# Designing a minibinder for the histidine kinase BarA

The target is the hybrid sensory histidine kinase BarA from Bythopirellula, possibly a single domain of it.

Target sequence: MQVSQTLQPIYSVFGDNPNLAELVEIFVSELPQRVETLQSHAEVEDWESLSRVAHQLNGNASSYGFPQLSTLAARIEYACRGENSSDEILRSLDNFVEQCELVRAGAAA

Starting binder: MTELEEERRKLRSFLAGMREDNKEYEELQKKKKGGLTAEEERRYLILEDALDGAPSEAIEMVFEIEALERQ

The predicted pose of the binder on its target:
Amino acid sequence: MQVSQTLQPIYSVFGDNPNLAELVEIFVSELPQRVETLQSHAEVEDWESLSRVAHQLNGNASSYGFPQLSTLAARIEYACRGENSSDEILRSLDNFVEQCELVRAGAAA
Amino acid sequence: MTELEEERRKLRSFLAGMREDNKEYEELQKKKKGGLTAEEERRYLILEDALDGAPSEAIEMVFEIEALERQ
């Protein structure tokens, strides 16, 4: 029983910059839709589109101060380009989605 | 209205446009499964390019705001 294990929320490295707060909030608010887009491409095995959206998320996550997401998006991108099984691609996508669920606007208390 | 408030207004307007562009892009992304017209494909690529560049544009506006805050 692992009731005490809680994944930590992920905040932007820019979360305490008031001038960037709205940018971060927009990225975080749109992230669920971006995840749905990735999952839609994966569902129909459109690995080219999946890789392209993952590439954009790699850059955007980096720009808005989420290096953890950027790293995971890059892994999706590279999995799609390699000679990997769909199971390996889907595992990289699942890892990204799990981390997206931890993402919060604002800054750590 | 101060110069700082004007620059903040400009950033807010840019972000509102970015939200609208995001909305249209996602609608086209959903529609892509069933096929896009040539006009829709052109629009999709224009939005994709704009949204890819939007973070850098927004950050440059923030640098201008921060410069005004220092003065």

All structures here are computer models, and every effect on binding is predicted from them rather than measured.

## The second helix and its neighbors

Q: The binder's Ala58 rests against the target's Leu23, and its Ile65 grazes the target's Asn19. What happens with serine in place of Ala58 and proline in place of Ile65?

A: The variant ranks far worse and has no reliable modelled pose. Proline may disrupt the second helix, and serine puts a polar group against a hydrophobic one. Either could be responsible.

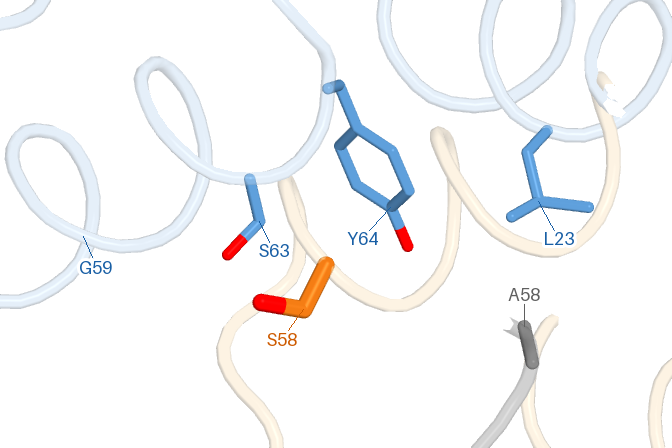
Serine in place of Ala58, overlaid on the earlier pose near the target's Leu23, Ser63 and Tyr64, with the old side chain gray, the new one orange and target residues blue. Throughout, dashed lines are the polar contacts of just the one model drawn; only those that persist from model to model count as bonds in the text.

Q: The binder's Arg8 has no steady contact, while its Glu48 forms a salt bridge with the target's Arg52. How does lysine in place of Arg8 fare with leucine in place of Glu48?

A: It ranks worse, and its placement becomes uncertain. The first mutation is conservative, so suspicion falls on leucine, which cannot pair with arginine's charge.

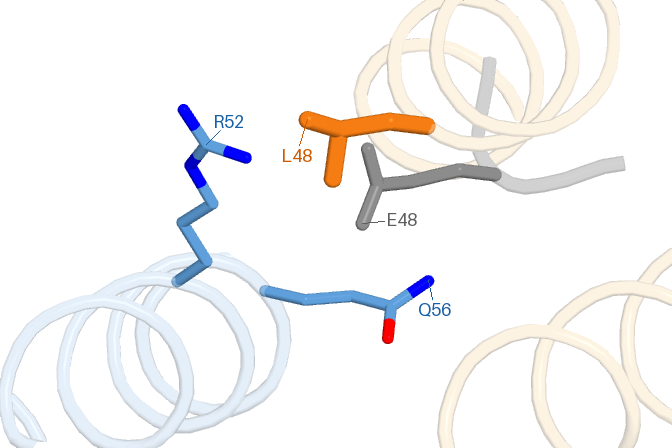
Leucine in place of Glu48, with the target's Arg52 and Gln56.

Q: On the binder's first helix, Arg19 lies against the target's Ile26. What about glutamine in place of Arg19, with proline in place of the salt-bridging Glu48?

A: The pair is computed to be unfavorable, with no dependable pose. Proline removes the acid and probably strains the helix, though the shorter side chain at 19 may also contribute.

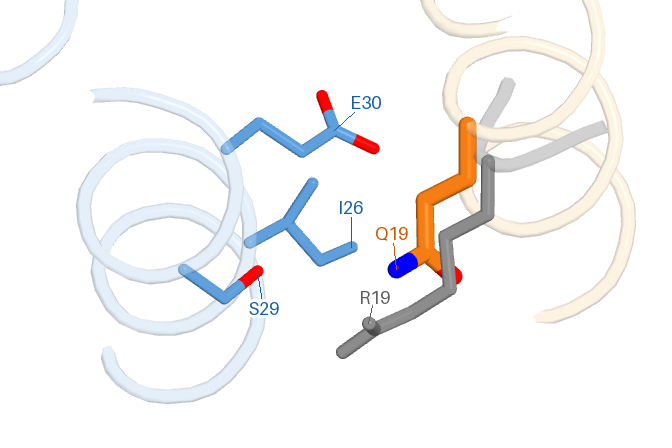
Glutamine in place of Arg19, with the target's Ile26, Ser29 and Glu30.

Q: The binder's Asn22 touches the target's Glu30. Suppose we put lysine in place of Asn22 and glycine in place of Glu48, the partner of the target's Arg52?

A: This ranks worse, and the model cannot place it confidently. Glycine offers no charge and tends to loosen helices, which may outweigh any attraction between lysine and the target's Glu30.

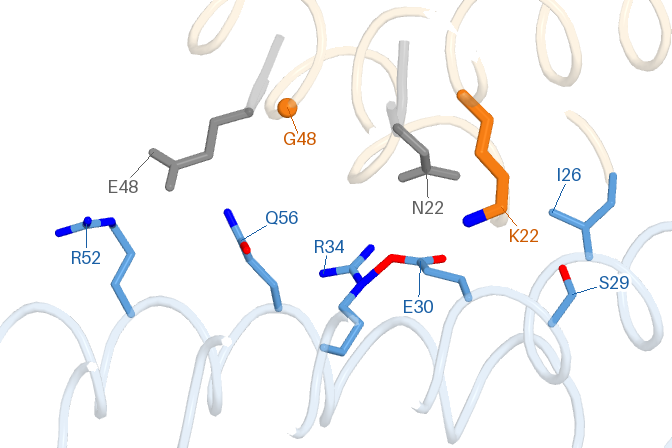
Lysine in place of Asn22 and glycine in place of Glu48, with the target's Glu30, Arg34, Arg52 and Gln56.

Q: The binder's Arg12 only brushes the target's Glu22. What follows from glutamine in place of Arg12 and aspartate in place of the salt-bridging Glu48?

A: The ranking is about level, so the starting binder remains the best design so far. Gln12 hydrogen-bonds to the target's Glu22, while Asp48 keeps the bridge to Arg52 and hydrogen-bonds to Gln56. Alongside the earlier variants, this suggests that an acid of either length suits position 48.

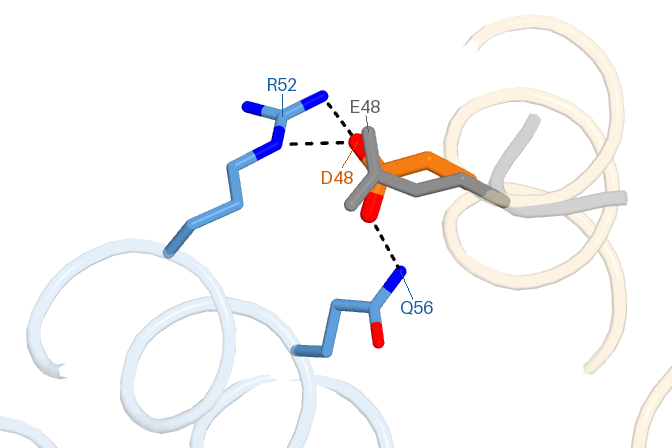
Aspartate in place of Glu48, with the target's Arg52 and Gln56.

## Contacts spread along both helices

Q: The binder's Gln29 sits against the target's Thr37, and its Glu66 hydrogen-bonds to Asn17 in a target loop. How do leucine in place of Gln29 and phenylalanine in place of Glu66 compare?

A: They are computed to be strongly unfavorable, and no trustworthy pose emerges. Both put hydrophobic groups beside polar partners, a plausible cost that cannot be divided between them.

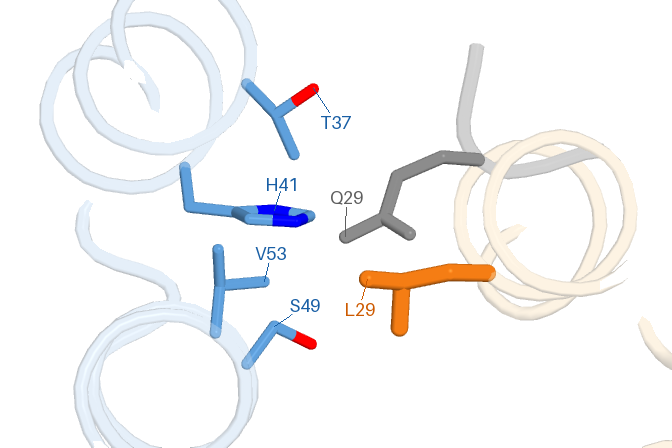
Leucine in place of Gln29, with the target's Thr37, His41 and Val53.

Q: Return to the binder's Arg19 and Glu48, which meet the target's Ile26 and Arg52. What if we use glutamate in place of Arg19 and leucine in place of Glu48?

A: The variant ranks far worse, without a settled pose. Leu48 did less harm in its earlier pairing, so reversing the charge at 19 probably adds a penalty. The target is acidic around Ile26 and could repel glutamate.

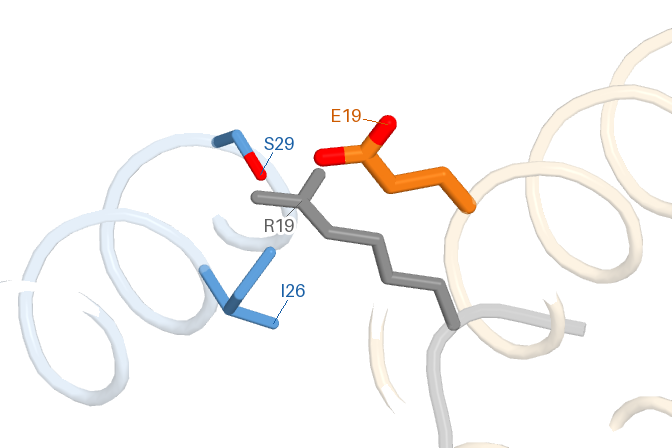
Glutamate in place of Arg19, with the target's Ile26 and Ser29.

Q: The binder's Lys30 skims the target's Gln33, and its Lys31 has no regular partner. What do arginine in place of Lys30 and alanine in place of Lys31 do?

A: The ranking hardly moves, and neither is kept. The new residues make no steady contact, so these positions seem peripheral.

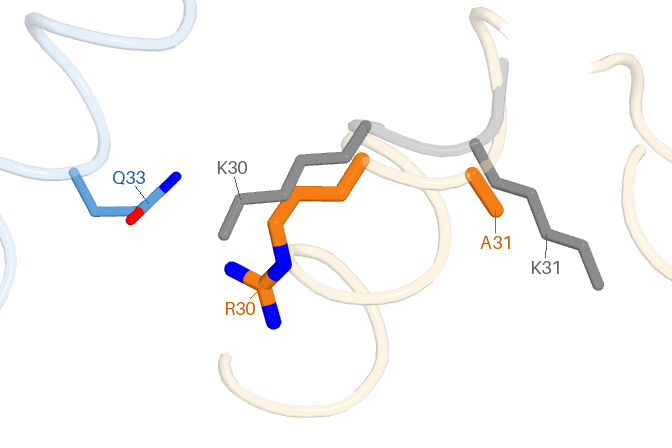
Arginine in place of Lys30 and alanine in place of Lys31, with the target's Gln33.

Q: The binder's Val62 nestles against the target's Asn19 and Leu20. What comes of serine in place of Val62, with phenylalanine in place of Arg19, the neighbor of the target's Ile26?

A: The combination ranks far worse, leaving the pose in doubt. Serine likely sacrifices hydrophobic contact, while phenylalanine removes a positive charge near target acids.

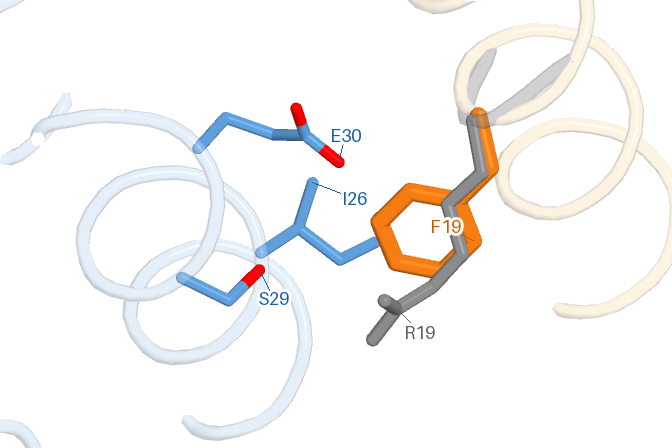
Phenylalanine in place of Arg19, overlaid on the earlier pose beside the target's Ile26, Ser29 and Glu30.

## The middle of the first helix

Q: The binder's Glu26 touches the target's Gln33 and forms a salt bridge with its Arg34. What is the effect of phenylalanine in place of Glu26?

A: This lone mutation ranks far better and gives a new best design so far. The ring lies against the target's Glu30, Gln33 and Arg34. Elsewhere, the binder's Met18 gains contact with the target's Leu23 and Tyr64, and its Ile59 with the target's Phe14. Long polar side chains have hydrocarbon stems, and covering these is apparently worth more here than the salt bridge.

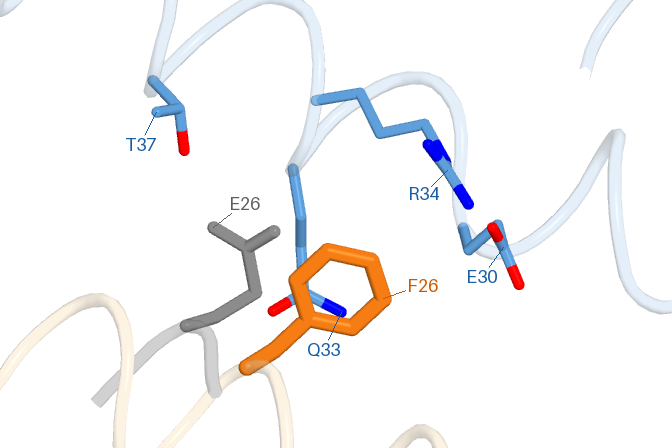
Phenylalanine in place of Glu26, with the target's Glu30, Gln33, Arg34 and Thr37.

Q: With Phe26 present, the binder's Arg19 touches the target's Ile26 and forms salt bridges with Glu22 and Glu25. The binder's Asn22 hydrogen-bonds to the target's Glu30. What about alanine in place of Arg19 and lysine in place of Asn22?

A: The result is computed to be much less favorable. Ala19 has no steady contact, and Lys22 pairs with the target's Glu30 but approaches the like-charged Arg34. The binder's Met18 and Phe26 also lose contacts. One new salt bridge seems too little to offset all this.

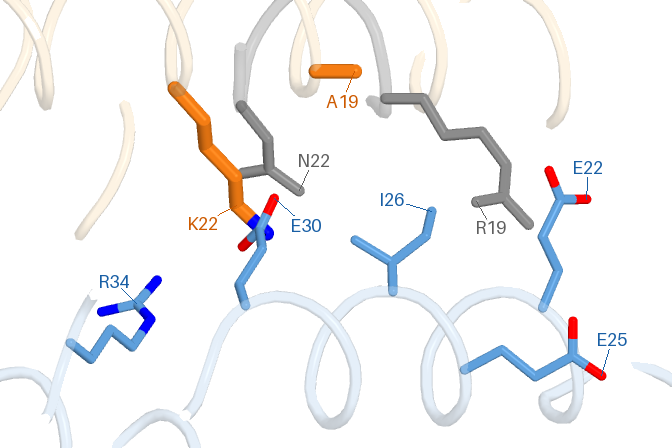
Alanine in place of Arg19 and lysine in place of Asn22, with the target's Glu22, Glu25, Ile26, Glu30 and Arg34.

Q: The binder's Gln29 now hydrogen-bonds to the target's Thr37, and its Ala58 still meets the target's Leu23. How do histidine in place of Gln29 and leucine in place of Ala58 fare?

A: They rank far worse. His29 touches the target's Thr37 and His41 and hydrogen-bonds to Ser40, while Leu58 stays against Leu23. Yet the binder's Met18 loses the target's Leu23 and Tyr64, and its Phe26 loses the target's Glu30. The added bulk may shift the helices out of their fit.

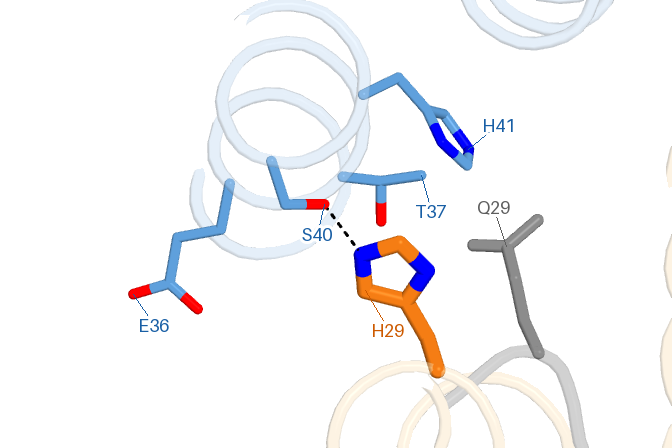
Histidine in place of Gln29, with the target's Thr37, Ser40 and His41.

Q: The binder's Tyr25 makes only glancing contact with the target's Gln56. What happens with phenylalanine in place of Tyr25 and glutamate in place of Gln29, the partner of the target's Thr37?

A: The variant ranks better, and both mutations join the best design so far. Phe25 still just grazes Gln56. Glu29 keeps touching the target's Thr37, hydrogen-bonds to His41 and forms a salt bridge with Arg52, which the binder's Glu48 gives up. These polar contacts are the likelier explanation, though neither mutation is tested alone.

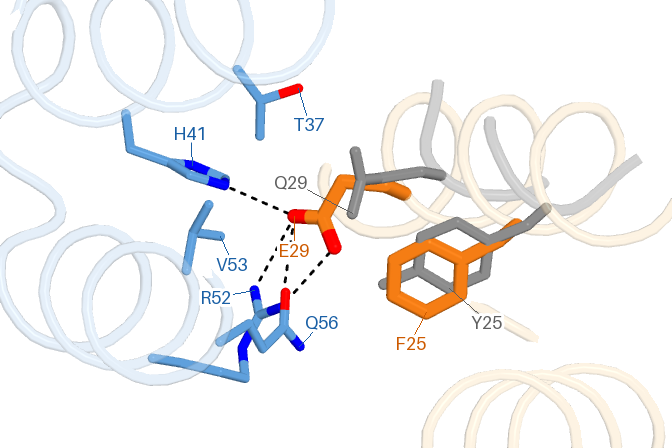
Phenylalanine in place of Tyr25 and glutamate in place of Gln29, with the target's Thr37, His41, Arg52 and Gln56.

## The margins and the Tyr64 patch

Q: Neither Asp49 nor Glu64, on the binder's second helix, steadily touches the target. What do glutamate in place of Asp49 and valine in place of Glu64 change?

A: The prediction is essentially unchanged, and they are not retained. Both residues remain off the interface, which probably explains the tolerance.

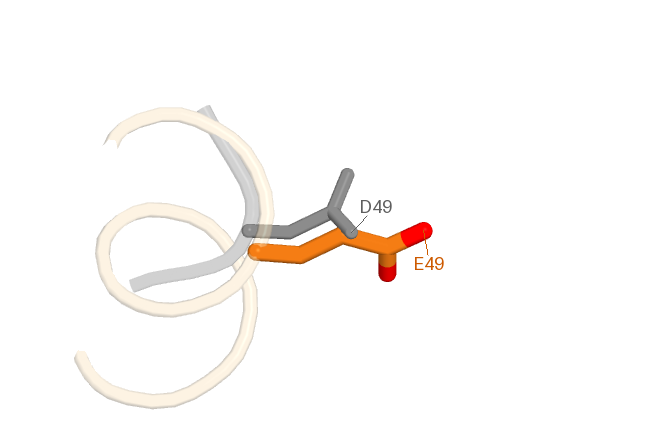
Glutamate in place of Asp49, with no target residue near enough to draw.

Q: The binder's Asp21 has no steady partner, while its Lys33 touches and hydrogen-bonds to the target's Ser40. What about asparagine in place of Asp21 and glutamine in place of Lys33?

A: The pair is computed to be favorable and is carried forward. Asn21 still makes no steady contact, but the binder's Gln33 hydrogen-bonds to the target's Ser40 and His41 and rests against the latter. An amide can both donate and accept hydrogen bonds, which may suit this site, although an indirect effect of Asn21 remains possible.

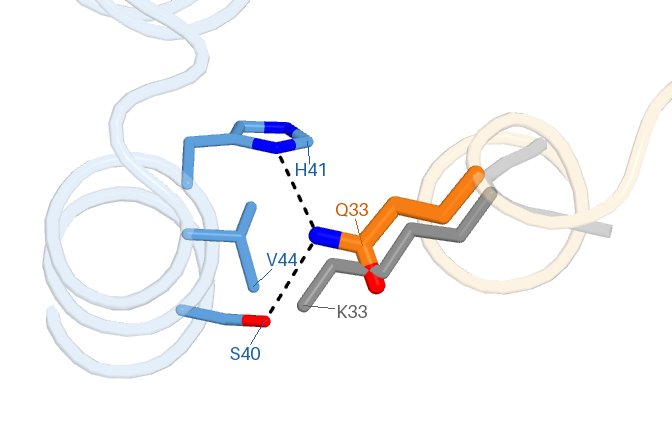
Glutamine in place of Lys33, with the target's Ser40, His41 and Val44.

Q: The binder's Gln33 links the target's Ser40 and His41, and its Pro55 lies against the target's Ser63 and Tyr64. What follows from glycine in place of Gln33 and leucine in place of Pro55?

A: This ranks far worse. Gly33 has no steady contact, while Leu55 keeps proline's partners and adds the target's Leu23. The binder's Ile59 loses the target's Phe14 and Leu23, and its Leu51 loses a backbone hydrogen bond to the target's Asn60. Both lost bonds and crowding by leucine may contribute.

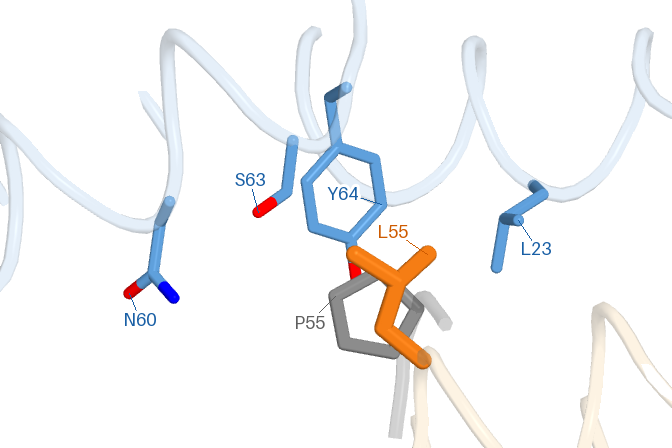
Leucine in place of Pro55, with the target's Leu23, Asn60, Ser63 and Tyr64.

## What this target wants

The best design overall carries Asn21, Phe25, Phe26, Glu29 and Gln33. It ranks far better than the start, with a confidently predicted interface.

Final binder: MTELEEERRKLRSFLAGMRENNKEFFELEKKKQGGLTAEEERRYLILEDALDGAPSEAIEMVFEIEALERQ

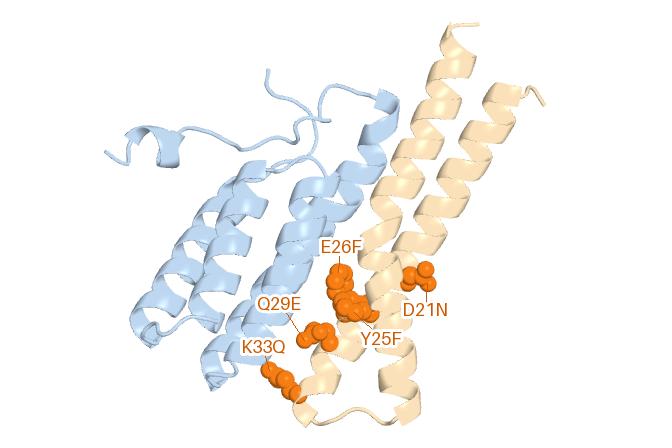
The final complex, with the target pale blue, the binder pale orange and the side chains that differ from the start as orange spheres.

The predictions most clearly favor phenylalanine at binder position 26, spread over the target's Glu30, Gln33 and Arg34. The remaining evidence comes from paired mutations and is less certain. On the binder's first helix, it favors arginine at 19 for the target's Glu22 and Ile26, asparagine at 22 for Glu30, glutamate at 29 for His41 and Arg52, and glutamine at 33 for Ser40 and His41.

On the second helix, the predictions favor an acid at 48 near the target's Arg52 and Gln56. The binder's compact Pro55, Ala58 and Val62, together with Met18 and Ile59, cover the target's hydrophobic Phe14, Leu20, Leu23 and Tyr64. Its Glu66 and Glu69 hydrogen-bond to the target's Asn17 and Asn19.

The predictions argue against new prolines or glycines in the helices, extra bulk at binder positions 55 and 58, serine at 58 or 62, lysine at 22, and replacing Arg19. Binder positions 30, 31, 49 and 64 appear to leave room for change.